Student: The target is a putative N-acetyltransferase from Rubrivivax.

Target sequence: MPDRAPLLATRPATEQDLPWLALLRHGPDAAPPDGEALAALRVLLDGGAIVLVDGLPGGLLRVHRGSRDWAIQQVQLLPQYRRAGIGSRLIAEVLAEARRDGARVSLSVLKTNPALSLYERLGFTITAECENGYSMRAV

Starting nanobody, numbered sequentially along its chain: EVQLVESGGGLVQAGGSLGLSCSASGLSYFNPESGWYRQAPGKQREFVARIFFPDNTNYADTVKGRFTISRDNAKNTVYLQMNSLKPEDTAVYYCSSNVDLGDYYWGQGTLVTVSS

The predicted pose of the binder on its target:
Amino acid sequence: MPDRAPLLATRPATEQDLPWLALLRHGPDAAPPDGEALAALRVLLDGGAIVLVDGLPGGLLRVHRGSRDWAIQQVQLLPQYRRAGIGSRLIAEVLAEARRDGARVSLSVLKTNPALSLYERLGFTITAECENGYSMRAV
Amino acid sequence: EVQLVESGGGLVQAGGSLGLSCSASGLSYFNPESGWYRQAPGKQREFVARIFFPDNTNYADTVKGRFTISRDNAKNTVYLQMNSLKPEDTAVYYCSSNVDLGDYYWGQGTLVTVSS
């Protein structure tokens, strides 16, 4: 079988994506969100982008883009996409964009999260620690 | 299971001050982004303030200079100090936090009523 990496793109999330975002967060069998659940989902539009995997919605990437300090708020993928290196490619693209803008990027990770070593390989270093997690930053 | 619990809401006169707090239960830490949002009856939930660990803050324009977000990592608590309150600040205030990379958690909200 060909081993081609999938094509990745992002596009801004919009109100029209809220039903899909509910499925991403709660699974395909979840009841349709009510008014309070919709209000909570709408905040995902702030800095939110739909991740397209070979043209199909596959995840959510949320990034707060301050003037010199960006923060990755969420990287959430459908289960079938969590093993293909897609998360690391998305983060690498955020880092490249931030470098072009002269911004540094931070994120948080649980100490037990296996992605910690991946973030270190992408150039993140630990800048703060609490009981169960790290804040990390890349330039 | 993570639960966020807001407290400190109540009735206050215009021009007054009120402090809100948000503490986590079920987990022993707040991590890297915590924030406050508010929702008035019949309106969409709107951003108020957020704090990125360790102390980077960001505010909605409508509250800049009047509200201050802060955190106490030892207590796993995030605070919102609200000064110079106006009737248009009346809303249910919700705290949010991501306690790991991925999902955000929300409290059930605390009502703030600012009377003229």

Tutor: All structures and binding effects here are computed rather than measured.

Student: Should I expect the binder changes N31->D, F52->A and L101->T to leave binding intact, or alter it?

Tutor: Alter it, much for the worse, in the prediction. Binder F52 in CDR2 lies against target H64, A71 and Q73, a surface alanine probably cannot cover. Binder L101 only grazes the target and N31 has no steady contact, but the changes are not separated. The variant cannot be placed reliably, so the parent sequence stays.

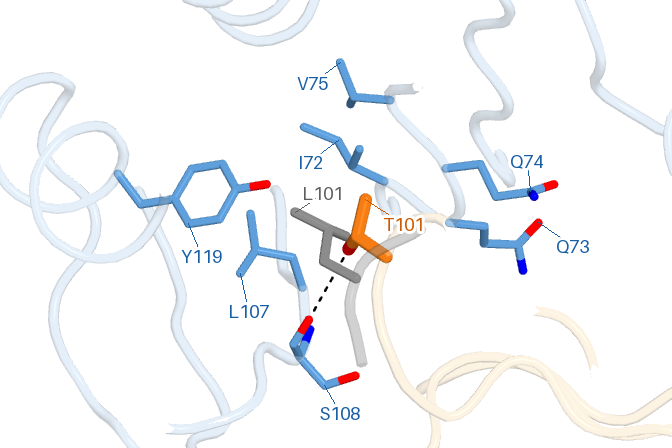
L101->T near target I72, V75 and Y119, with the old side chain gray, the new one orange and target residues blue. Throughout, dashed lines are the polar contacts of just the one model drawn; a bond that most other predictions lack is treated as absent in the text.

Student: What would you expect from S28->H, F30->W and Y104->H?

Tutor: Much weaker binding, likely. Binder S28 and F30 in CDR1 only brush the target, while Y104 in CDR3 rests on target Q74 and hydrogen-bonds through its backbone to R25. Larger CDR1 residues might crowd the interface, but without a dependable pose the cause is unclear.

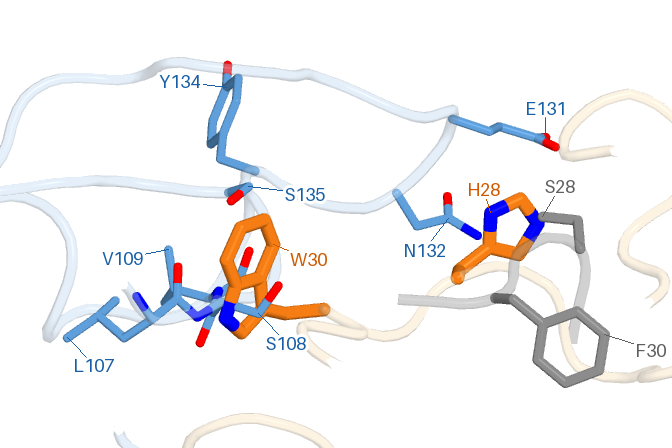
F30->W and S28->H overlaid on the parent pose, near target S108, E131 and N132.

Student: If we swap in S28->D and F53->H, does the binder hold on any differently?

Tutor: Yes, its predicted hold weakens, and its placement becomes uncertain. Binder F53 in CDR2 leans on target A128 and S135, and the smaller, more polar histidine may suit that spot less well.

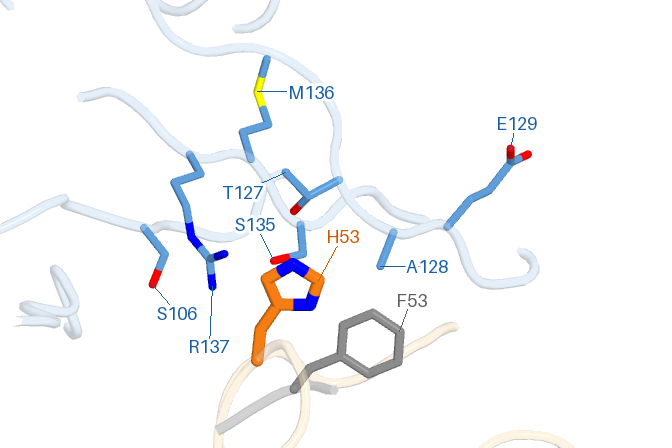
F53->H overlaid on the parent pose, near target A128 and S135.

Student: Do R50->T, N98->A and G102->H make this a weaker binder?

Tutor: Yes, far weaker, as modelled. Binder R50 forms a salt bridge with target D46 and a hydrogen bond to H64. Binder N98 bonds to the target's Q73 backbone, and G102's backbone to target Q74. No reliable pose emerges; plausibly the changes remove polar partners and add bulk where glycine fits.

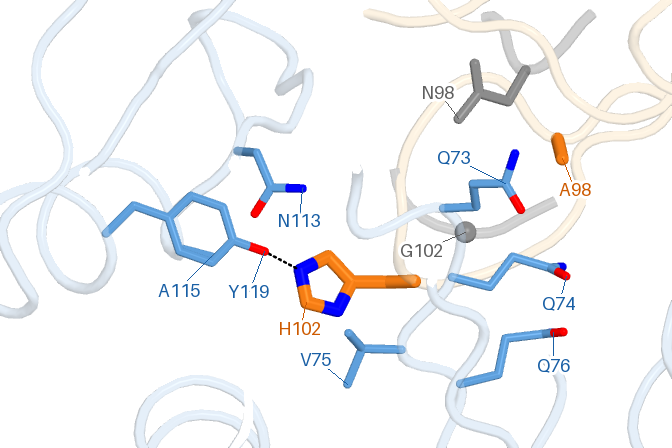
G102->H and N98->A near target Q73, Q74 and V75.

Student: Should I expect S28->D with N58->H to affect binding?

Tutor: Yes, the prediction is much better, and this becomes the parent sequence. In CDR2, binder N58 only skims target H64, whereas H58 lies against it and hydrogen-bonds to it. Binder D28 stays marginal, near target N132. The histidine ring looks the likelier contributor, though this step does not isolate it.

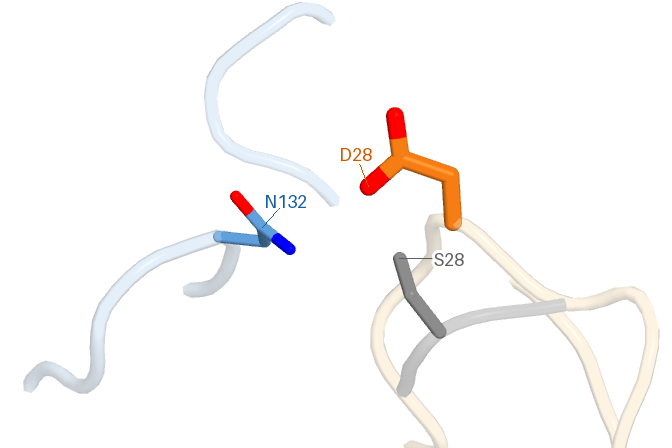
S28->D near target N132, with the old binder overlaid on the new pose.

Student: What would you expect if P32->N and N56->F were applied?

Tutor: Stronger predicted binding, so both carry forward. Binder P32 simply rests on target S108; N32 hydrogen-bonds to that serine and to the target backbone at I72, Q73 and S108. An amide can donate and accept hydrogen bonds, which proline's ring cannot. Binder N56 has no steady partner, while F56 covers target H64, D69 and A71. Either gain may offset the lost bond from binder G102 to target Q74.

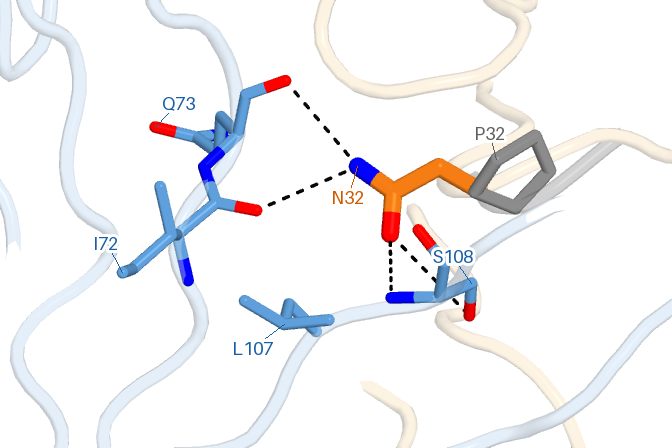
P32->N beside target I72, Q73, L107 and S108.

Student: With L101->M, D103->H and Y104->Q, does the binder hold on differently?

Tutor: Yes, it is predicted to lose much of its hold. In the parent sequence, L101 now nestles against target I72, Q74 and V75, D103 forms a salt bridge with target R25, and Y104 lies on target Q74. The variant has no trustworthy pose. Losing the negative charge and reshaping its neighbours may unseat CDR3.

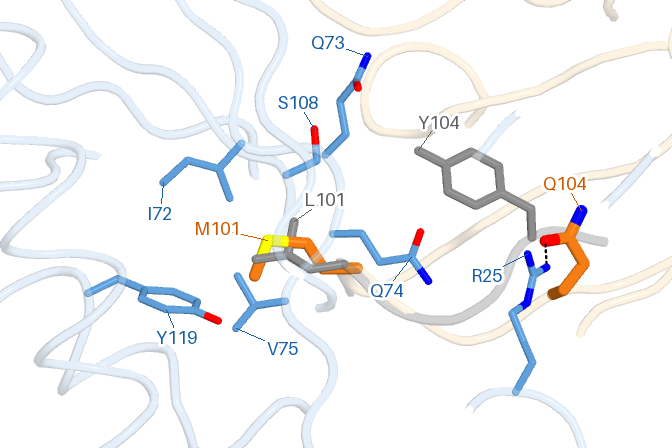
L101->M and Y104->Q near target R25, I72, Q74 and V75.

Student: I wonder whether F53->P, P54->G and Y104->L make it weaker.

Tutor: Not weaker; stronger, in fact, by prediction, and all three enter the parent sequence. Binder position 53 trades target A128, S135 and their neighbours for L107 and S108. Binder G54 gives up proline's contact with target A128, and L104 keeps the backbone bond to target R25 without tyrosine's other contacts. Elsewhere, binder E33 gains a salt bridge with target R62, and G102 regains target Q74. Shifting the proline may reshape CDR2 for a better overall fit.

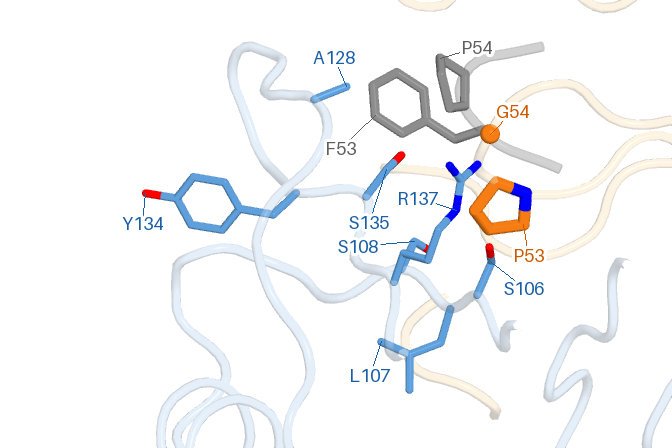
F53->P and P54->G near target L107, S108, A128 and S135.

Student: Should Y29->F and F30->G leave binding intact?

Tutor: No, computed binding is far worse, with no dependable pose. Binder F30 now sits among target S108, C130, N132, G133 and Y134, and glycine would leave that space empty. Binder Y29 bonds to target N132 through its backbone, which phenylalanine could also do, so the missing ring is the likelier cause.

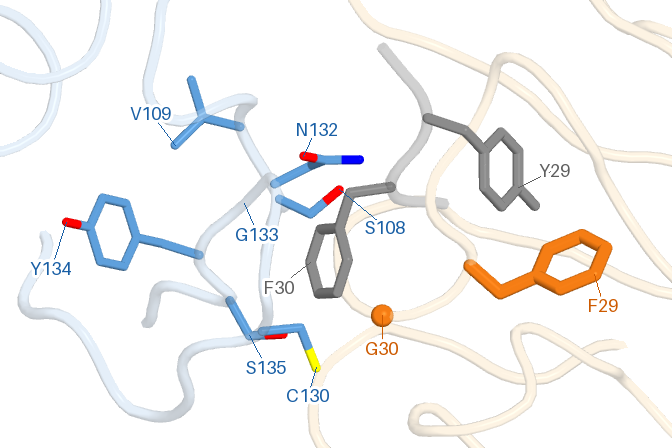
F30->G and Y29->F overlaid on the parent pose, near target C130, N132 and Y134.

Student: What would you expect from L27->F with F30->R?

Tutor: Expect much weaker binding. Binder R30 finds no steady contact, and the pose shifts. Binder F27 reaches target S108, V109, L110 and G133, where leucine has no partner, but binder Y29 loses its bond to target N132, and N32 its bond to target I72. A charged chain seems a poor substitute for the ring at position 30.

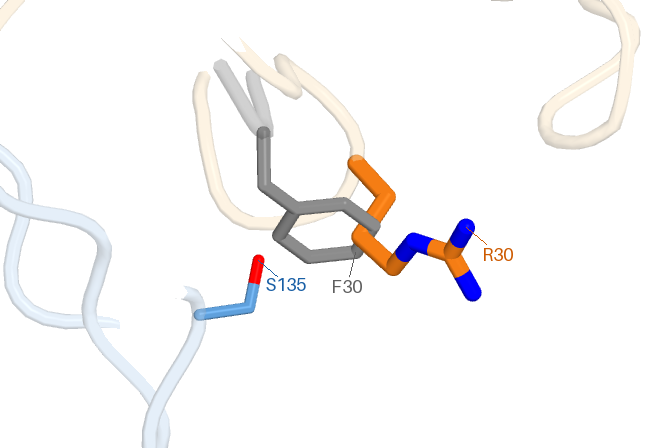
F30->R near target S135, with the old binder overlaid on the new pose.

Student: If we swap in F30->Q and G102->H, does the grip differ?

Tutor: Yes, the modelled grip is far weaker, and the binder cannot be placed with confidence. Glutamine replaces the ring lying against target C130 and Y134, while histidine may disturb the binder's backbone bond to target Q74. Either could be responsible.

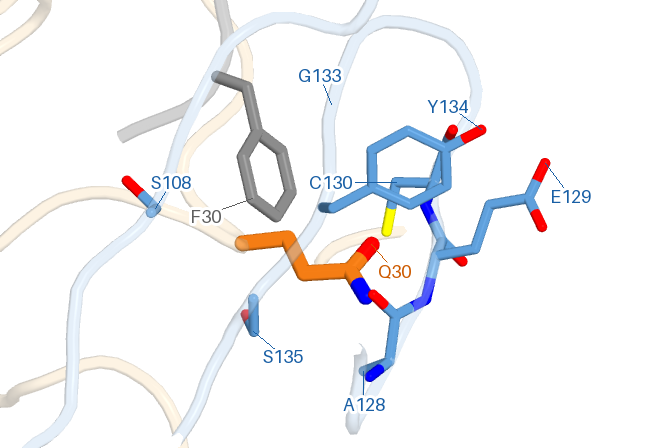
F30->Q overlaid on the parent pose, near target S108, C130 and Y134.

Student: Would P53->Y and N98->S make a weaker binder?

Tutor: Yes, a far weaker one, as predicted. Binder Y53 leaves target L107 and S108 for A128, C130 and S135, and bonds to the target's E129 backbone. Binder S98 loses asparagine's bond to the target's Q73 backbone, probably being too short. Earlier parent sequences accommodate phenylalanine at 53, so a ring there is not clearly to blame.

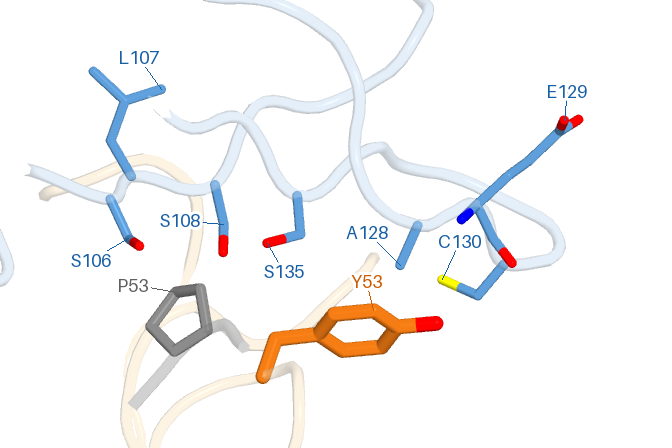
P53->Y near target L107, S108, E129 and S135.

Student: Should I expect L27->I, L101->H and D103->S to alter binding?

Tutor: Yes, expect it to worsen greatly. Binder position 27 remains out of contact. Binder H101 keeps the backbone pairing with target V75 and adds hydrogen bonds to target S108 and Y119, but S103 loses the salt bridge to target R25 and the bond to Q76. The lost charge, or a polar ring in leucine's greasy site, may outweigh the new bonds.

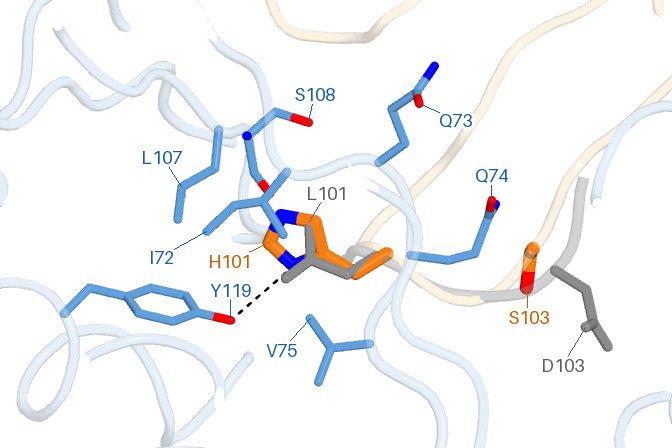
L101->H and D103->S, with target I72, V75, S108 and Y119.

Student: What would you expect with N31->E and F56->N?

Tutor: Much weaker predicted binding, and no reliable placement. Binder N31's backbone bonds to target S108, and F56 covers target D69 and A71. Earlier parent sequences dock with asparagine at 56, so losing that ring may not be the whole story; glutamate might also unsettle CDR1.

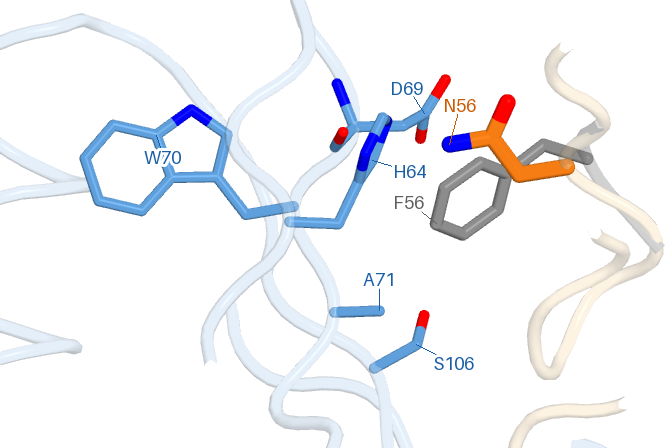
F56->N overlaid on the parent pose, near target H64, D69 and A71.

Student: Does the binder hold on differently with N32->K, P53->K and G54->K?

Tutor: Yes, its computed hold drops sharply, leaving no convincing pose. Binder N32 bonds to the target backbone, and P53 fits against target L107 and S108, while G54 hardly makes contact. Long, mutually repelling lysines probably cannot reproduce that close fit.

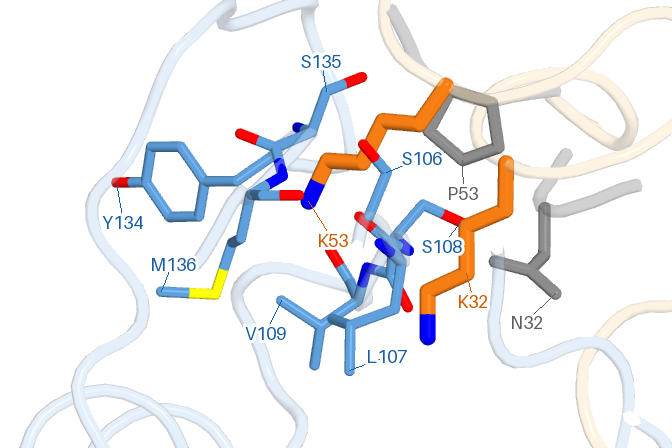
N32->K and P53->K overlaid on the parent pose, near target L107, S108 and S135.

Student: Can you tell me whether R50->Q and V99->M weaken it?

Tutor: Yes, greatly, according to the prediction. Binder Q50 loses the salt bridge to target D46 and only brushes target A71 and Q73. Binder M99 loses valine's contact with target L110, and CDR1 sheds contacts too. Both charge pairing and shape may matter here.

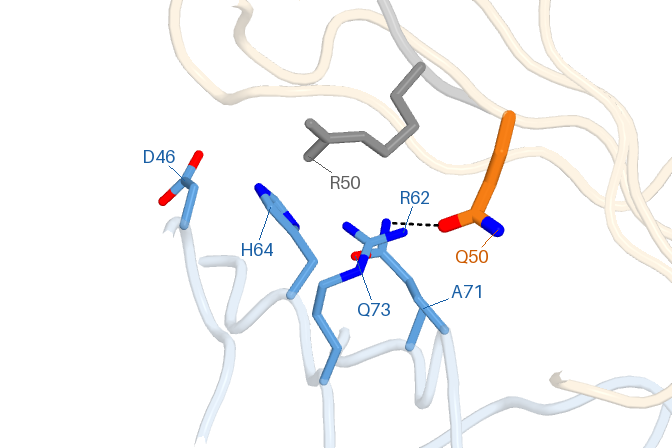
R50->Q near target D46, R62, A71 and Q73.

Student: Which design comes out best overall?

Tutor: The one carrying S28->D, P32->N, F53->P, P54->G, N56->F, N58->H and Y104->L. It is predicted to bind far better than the start, with a confidently modelled interface.

Final sequence: EVQLVESGGGLVQAGGSLGLSCSASGLDYFNNESGWYRQAPGKQREFVARIFPGDFTHYADTVKGRFTISRDNAKNTVYLQMNSLKPEDTAVYYCSSNVDLGDLYWGQGTLVTVSS

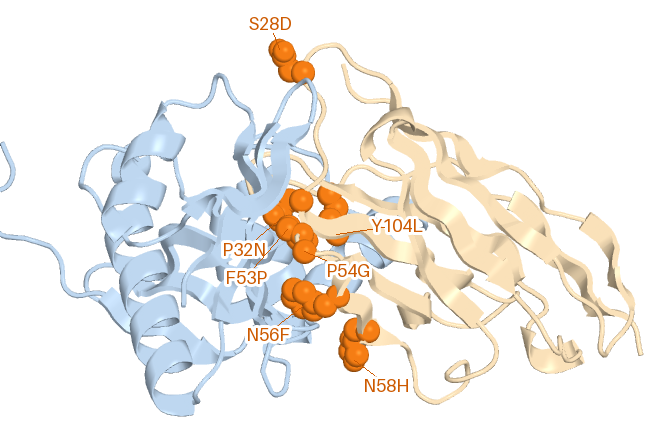
The final complex, with the target pale blue, the binder pale orange and side chains that differ from the start as orange spheres.

Student: What does this target want from a binder?

Tutor: The predictions favor hydrogen bonds to the target's strand backbones around I72 to V75 and S108, supplied by binder amides at 32 and 98 and the backbone at 101. They favor binder rings at 30, against target C130 to Y134, and at 52, 56 and 58, over the patch around target H64 and A71. Nonpolar binder P53, V99 and L101 fit around target L107, L110 and I72, while framework Y37 and W106 cover target V43. Opposite charges pair binder E33, R45, R50 and D103 with target R62, E36, D46 and R25, respectively.

They disfavor variants that strip the rings at binder 30 or 52, neutralize 50 or 103, shorten 98, put histidine at 102 or cluster lysines against the strands. Since every step combines changes, each preference is an inference.